Our target is the phenylacetic acid degradation protein from Pseudomonadota, and the sequence used here may be one domain of it: MTQPTIDEVKAFLSKAFPEIVSMFGLQIEELSAQHSRVRLPAKSAVLRAGGTVAGPTLMTLADTATYVTILGAIGCNPAAFTTSLHINFLRKAPPGDLYAHTRLLKVGRSLAVGEVRITPASDDAVVVATATVTYSLPN
The starting binder is a 90-residue miniprotein: GPSFNLKAKGAKLNSLEEIKLFALFGKKQLKKMRLADKKKKAVKKYMKSLIKNMKENIEEQSSSPDKEKKEYKKIIKKELKKEAKKLLKQ

Co-folded model of the target and the binder:
Amino acid sequence: MTQPTIDEVKAFLSKAFPEIVSMFGLQIEELSAQHSRVRLPAKSAVLRAGGTVAGPTLMTLADTATYVTILGAIGCNPAAFTTSLHINFLRKAPPGDLYAHTRLLKVGRSLAVGEVRITPASDDAVVVATATVTYSLPN
Amino acid sequence: GPSFNLKAKGAKLNSLEEIKLFALFGKKQLKKMRLADKKKKAVKKYMKSLIKNMKENIEEQSSSPDKEKKEYKKIIKKELKKEAKKLLKQ
């Protein structure tokens, strides 16, 4: 089974979740079977007034980045869905692009778990939020 | 049956804009469950669990007046039920 390319995953997301593509503008910059890096551009329409990124936006970024990484691991499959999301908001997000750095902690027969670290694109040492996201997989 | 568990810690999520974004997040979660080709009963059960978790997150994180919280919980419930109907109709 070949790993889907970034372009194939982008195309799948555009069909399955067009609002994420249009509203959030997420860009997949790195994708492997265990890891991804996703950019949330600063000009996204979902930024909160005052230049900080709203919590629900960070939740969507973490969840979508995990989903993207799972597709990288198992192929583009619409049958995967979120069953748990635990997120800690550690710092206000500064204005500017954000990265979601995701690694898969487990990909089992029915379950995948991703760990996400959200940082400013300008400084990966600053952690804005962390999340653990669990997906149910098709058997 | 499928359920959804949401835990969000460390920031207030109770401005009008954040609550509307919370509802949008919930719509995306419901669509993912529907794309998993689950039966209508399972989708409805997931929707109820999602609404419950989102309401609890508003209550736990919010410092807004009770009147405002009640209004936004109604918005979330109404929007997610409407979206579930669309997804189940095809």
Every structure and every binding result you are about to hear is computed by a model, not measured in a laboratory.

We start on the binder's first strand, with Ala8Leu. In the template, Ala8 is a small residue resting against target Phe89, and the replacement offers a much bulkier nonpolar side chain to the same neighborhood. The variant ranks far lower in the calculation, so the template stays as it is. The model finds no placement it trusts for this variant, which leaves no new contacts to read. A likely reason is size: leucine may need more room than this spot gives.

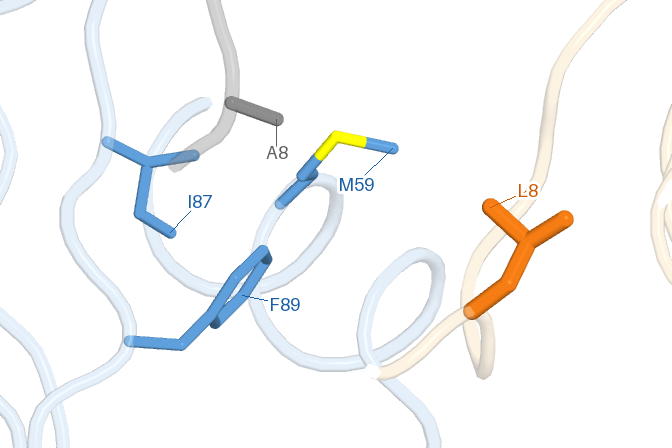
Ala8Leu near target Met59, Ile87 and Phe89, laid onto the earlier design's pose, with the old side chain in gray, the new one in orange and the target's residues in blue. In every panel, a dashed line is a polar contact in that particular model; some don't hold up in repeat predictions, and the text doesn't count them.

The next step joins two replacements, Met33Leu + Asp37Glu. Met33, on the first helix, lies against target Phe81, while Asp37, in the loop that follows, has no steady partner on the target. Both changes keep the general character of the residue. Even so, the pair is strongly disfavored by the calculation, and the template is kept. Again the complex has no reliable predicted arrangement. The contacts don't explain why such mild changes cost so much, and we can't say which of the two is responsible.

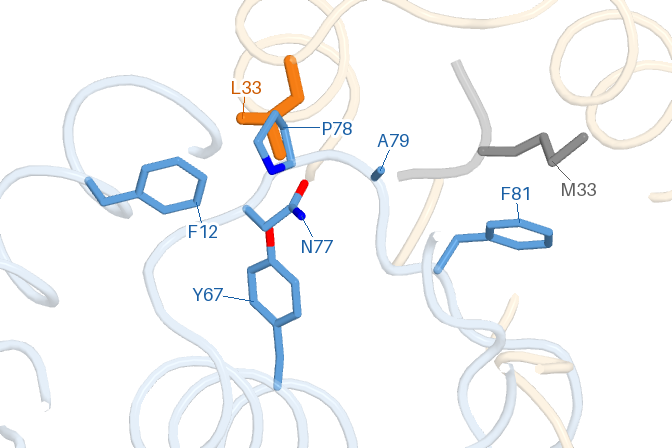
Met33Leu laid onto the earlier design's pose, with target Phe12, Tyr67, Asn77, Pro78, Ala79 and Phe81.

Now two positions on the first helix: Phe25Arg + Lys32Tyr. Phe25 sits against target Met59, Thr60 and Leu85. Lys32 forms a salt bridge with target Asp63, hydrogen-bonds to target Thr82, and lies along target Phe17, Phe81 and Tyr135. Does moving the positive charge from 32 to 25 work? The predicted effect is negative, and the template doesn't change. Arg25 does pair with target Asp63 but keeps only Met59 of its old neighbors. Tyr32 touches target Phe17, Tyr67, Phe81 and Tyr135, without the salt bridge or the hydrogen bond. One plausible reading is that a charged arginine replaces phenylalanine poorly beside nonpolar residues, though the pair doesn't separate the two effects.

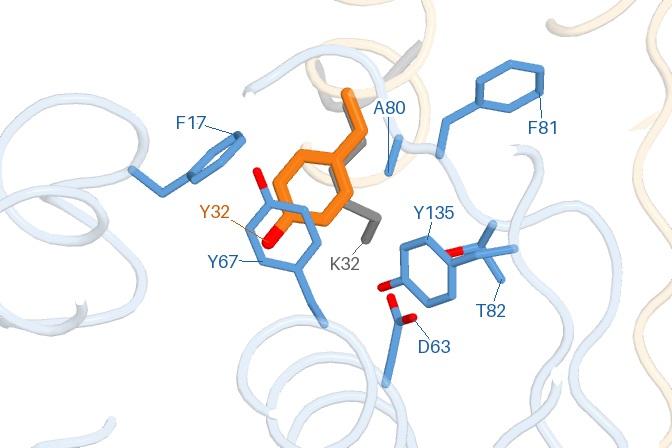
Lys32Tyr with target Phe17, Asp63, Tyr67, Ala80, Phe81, Thr82 and Tyr135.

Near the start of the chain, just ahead of the first strand, the step is Ser3Gly. Ser3 makes only slight contact with target Thr83, so the side chain being removed seems to do little. The variant scores far below the template, which we keep. With no dependable pose, there is no new interface to inspect. Perhaps the added backbone freedom of glycine unsettles the segment leading into the strand; the lost contact alone looks too small to account for the result.

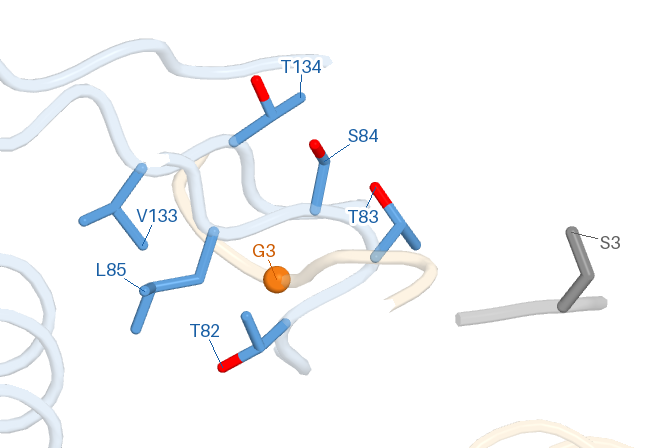
Ser3Gly laid onto the earlier design's pose, with target Thr82, Thr83, Ser84, Leu85, Val133 and Thr134.

We move to the second helix for Glu59Asp. Glu59 has no steady contact with the target, and aspartate keeps the negative charge on a shorter side chain. The calculation ranks this one far higher, and Glu59Asp goes into the template. Yet Asp59 doesn't touch the target either. Elsewhere, Lys32 now also reaches target Tyr67, and Ala8 loses target Phe89. Those small shifts don't explain so large a predicted gain, so the cause stays open.

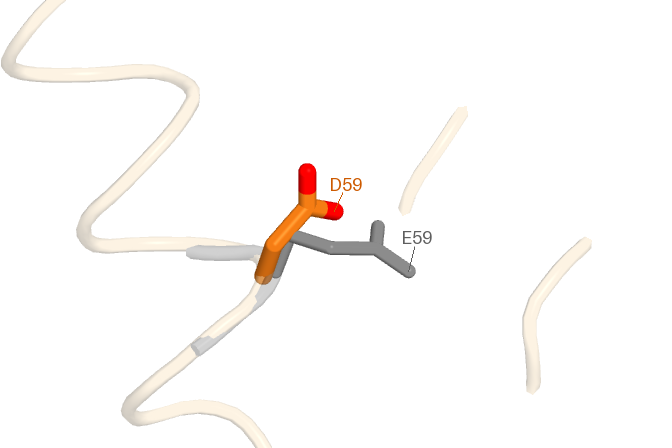
Glu59Asp on the second helix, where no target residue is close enough to be drawn.

Back on the first helix, the step is Gln29Thr. Gln29 hydrogen-bonds to target Asp63 and Thr82. Threonine is also polar, but shorter. The predicted effect is strongly negative, and the template holds. The model offers no trustworthy pose, so we can't see what Thr29 would touch. The likely reason is reach: the shorter side chain may not be able to serve both partners.

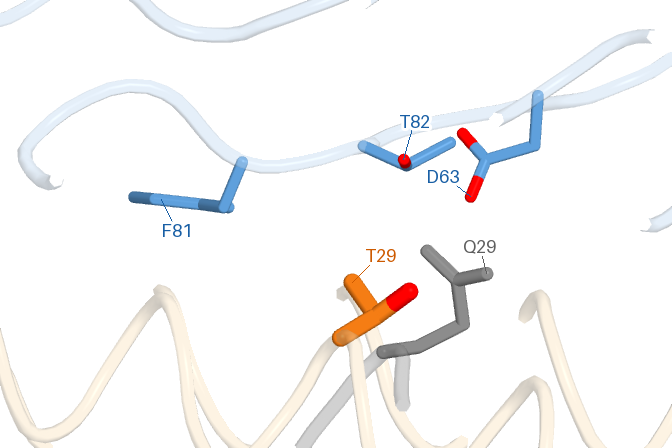
Gln29Thr with target Asp63, Phe81 and Thr82.

Two more positions on that helix change together: Glu18Asp + Lys28Leu. Glu18 sits by target Ala54, and Lys28 lies against target Ile20. One replacement shortens an acid; the other trades a charge for a nonpolar side chain. The pair scores above the template, and both replacements are carried forward. Asp18 now forms a salt bridge with target Arg48, and Leu28 rests on target Phe17 and Ile20. There are small losses too: Phe4 leaves target Thr83, and Lys32 and Lys38 leave target Phe81. The new contacts suit their surroundings, an acid facing an arginine and a nonpolar side chain among nonpolar ones, but the gain can't be divided between them.

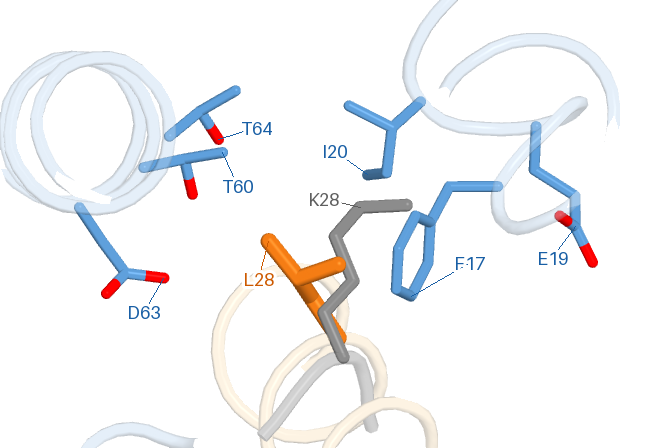
Lys28Leu with target Phe17, Glu19, Ile20, Thr60, Asp63 and Thr64.

Position 25 returns, this time alone, as Phe25Tyr. The phenylalanine touches target Met59, Thr60 and Leu85, and tyrosine keeps the ring while adding a hydroxyl. The two versions rank about level, so the template stays. Tyr25 keeps all three neighbors and adds a hydrogen bond to target Asp63. That extra bond brings no clear predicted benefit, perhaps because the hydroxyl must give up water to make it.

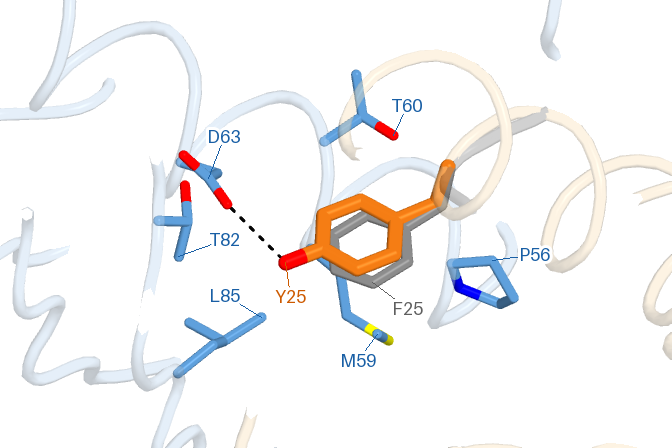
Phe25Tyr with target Pro56, Met59, Thr60, Asp63, Thr82 and Leu85.

Next comes something like an exchange: Leu13Phe + Phe22Leu. Leu13, in the loop before the first helix, sits on target Pro56; Phe22, on the helix, covers target Pro56 and Met59. The calculation sees no real difference, and the template is unchanged. Phe13 now touches both Pro56 and Met59, and so does Leu22. It seems that this nonpolar patch accepts the aromatic ring from either position.

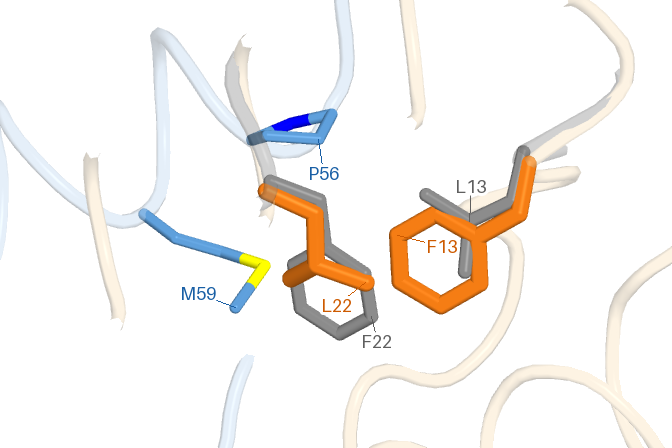
Leu13Phe and Phe22Leu with target Pro56 and Met59.

One turn of thought further along the same face, we try Leu21Asn. Leu21 rests on target Val46 and Pro56, and asparagine brings a polar group instead. The variant is neither favored nor disfavored, and we keep the template. Asn21 holds on to Pro56 but loses Val46. The Val46 contact therefore appears to add little to the predicted binding.

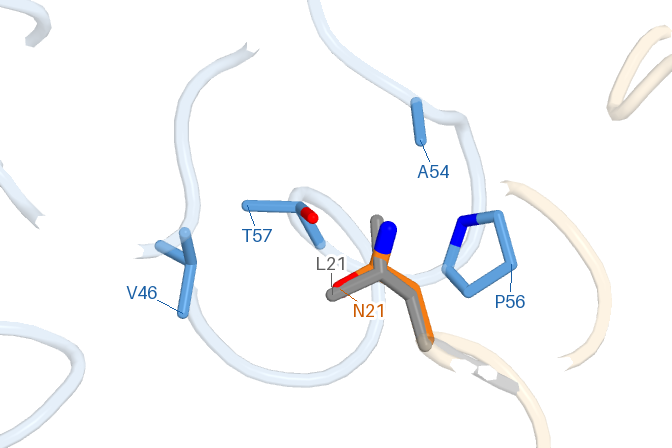
Leu21Asn with target Val46, Ala54, Pro56 and Thr57.

Position 21 appears again in Lys7Phe + Leu21Ala. Lys7, on the strand, makes backbone hydrogen bonds with target Leu85 and Ile87, while its side chain lies against target His86. Leu21 still has Val46 and Pro56. The pair comes out about even with the template, which stays. Phe7 keeps the backbone bonds and the His86 contact; Ala21 keeps Pro56 only. With the strand pairing intact, the side chain at 7 may have some freedom, though a small gain and a small loss could be hiding each other.

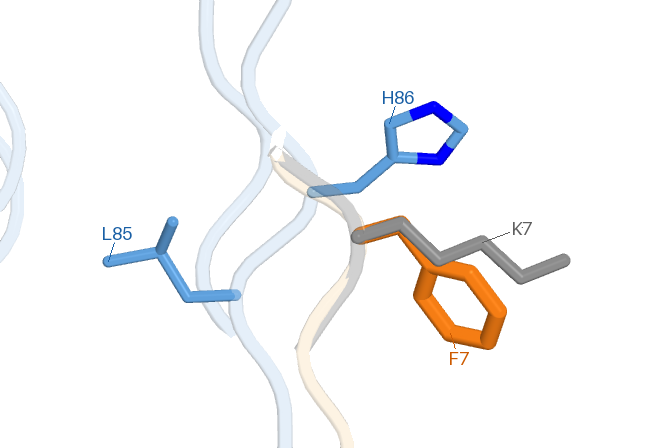
Lys7Phe with target Leu85 and His86.

Now Leu6Asp + Lys32Arg. Leu6, on the strand, sits against target Leu85. Lys32 pairs with target Asp63, hydrogen-bonds to target Thr82 and Tyr135, and lies by target Phe17 and Tyr67. The pair ranks far lower, and the template is retained. Asp6 ends up beside target Phe89. Arg32 keeps the Asp63 salt bridge and the Tyr135 bond but loses the one to Thr82. Along the strand, Asn5 loses its backbone bond with target Thr83, while Ser3 gains backbone bonds with Thr83 and Leu85. A charged side chain among nonpolar neighbors is a reasonable suspect, but Lys32Arg can't be cleared.

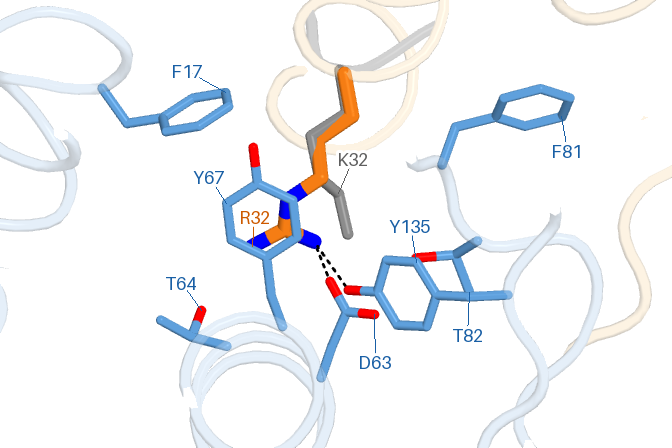
Lys32Arg with target Phe17, Asp63, Thr64, Tyr67, Phe81, Thr82 and Tyr135.

In the loop after the strand, the step is Ala11Met. Ala11 touches target Phe89, and methionine is much longer. The result is about the same as the template, so nothing is carried forward. Met11 adds target Gly55, Pro56 and Met59 to Phe89, yet Ala8 loses Met59 and Leu21 loses Pro56. The new contacts may simply stand in for the old ones.

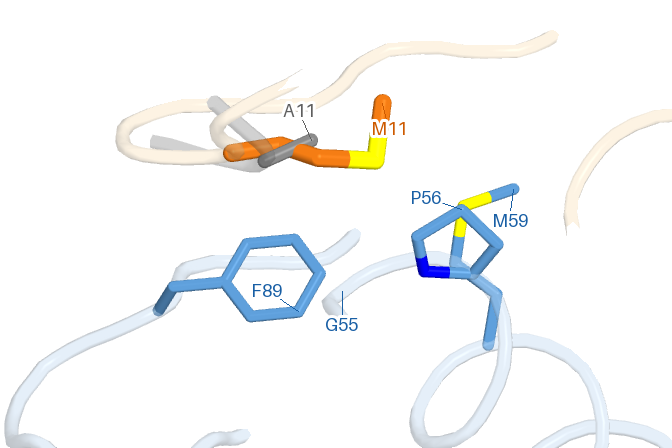
Ala11Met with target Gly55, Pro56, Met59 and Phe89.

The same position then takes a small polar residue, Ala11Ser, starting from the same contact with target Phe89. Once more the predicted ranking hardly moves, and the template remains. Ser11 still touches Phe89, while Ala8 and Leu21 show the same losses as before. A hydroxyl is a small change, and this spot seems to tolerate it.

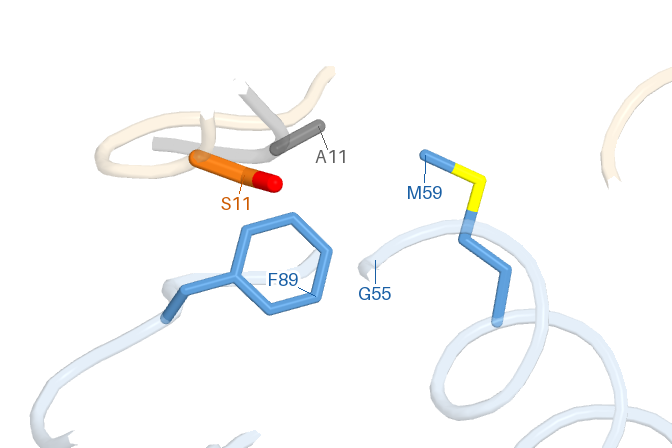
Ala11Ser with target Gly55, Met59 and Phe89.

Leu6Ala returns to the strand, trimming the side chain that rests on target Leu85. It scores level with the template, and we make no change. Ala6 still touches Leu85, though Asn5 loses its contact with target Ser84. Keeping a nonpolar surface against Leu85 may matter more here than filling space.

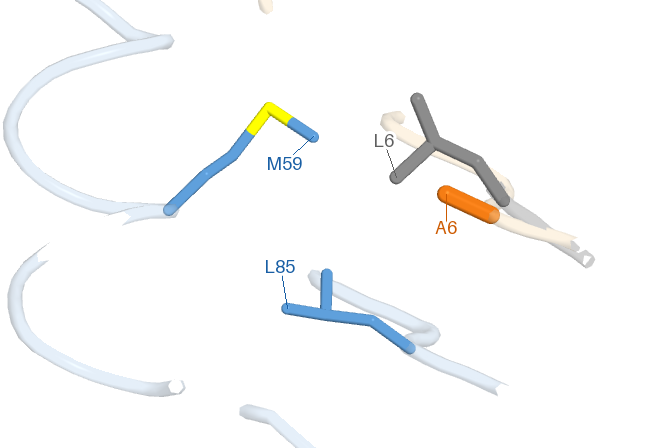
Leu6Ala with target Met59 and Leu85.

Then comes Leu6Ile + Ala36Ile. Leu6 has target Leu85 as its neighbor, and Ala36, late in the first helix, touches target Ala79 and Phe81. The pair is disfavored by the calculation, and the template stands. Ile6 moves from Leu85 to target Met59. Ile36 gathers more neighbors: Pro78, Ala79, Ala80, Phe81 and Pro138. More contact doesn't bring a better predicted rank, and the contacts don't tell us which replacement is at fault.

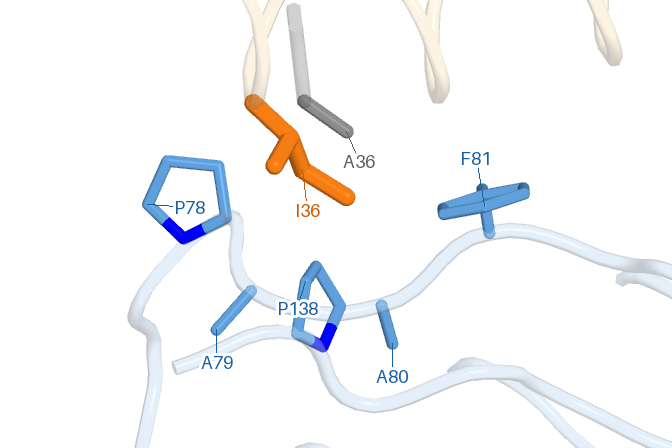
Ala36Ile with target Pro78, Ala79, Ala80, Phe81 and Pro138.

That closes the series. The best design overall is the template as it now stands, the start plus Glu59Asp, Glu18Asp and Lys28Leu, and it ranks far higher than the start: GPSFNLKAKGAKLNSLEDIKLFALFGKLQLKKMRLADKKKKAVKKYMKSLIKNMKENIDEQSSSPDKEKKEYKKIIKKELKKEAKKLLKQ

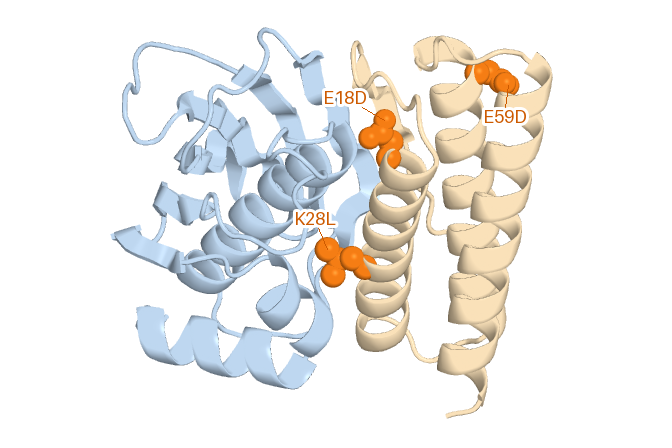
The whole final complex, with the target in pale blue, the binder in pale orange, and the side chains that differ from the start as orange spheres.

So what does this target want from a binder, as far as the predictions go? They favor a strand whose backbone, at positions 5, 7 and 9, pairs with target residues 83 to 89. Around it, small or modest residues do best: Ala8 should not grow to leucine, and Ser3 should not become glycine. Position 6 accepts leucine or alanine, while aspartate and isoleucine appear only in losing pairs.

On the first helix, the predictions favor keeping Gln29 for target Asp63 and Thr82, and an aromatic residue at 25, either phenylalanine or tyrosine. Lys32 looks valuable for its charge facing Asp63, but its tyrosine and arginine versions were each tested with a partner, so that lesson is tentative. So is the advice to leave Met33 and Ala36 alone. A nonpolar residue at 28, near target Phe17 and Ile20, and an acid at 18, near target Arg48, are favored as a pair.

Positions 11 and 21 look forgiving, and 13 and 22 can trade their nonpolar side chains. What the predictions advise against is bulk at 8, a shortened side chain at 29, and, less certainly, charge placed among the nonpolar contacts at 6 and 25. Asp59 carries a reminder: a replacement far from the target can matter greatly to the prediction, even when the contacts can't say why.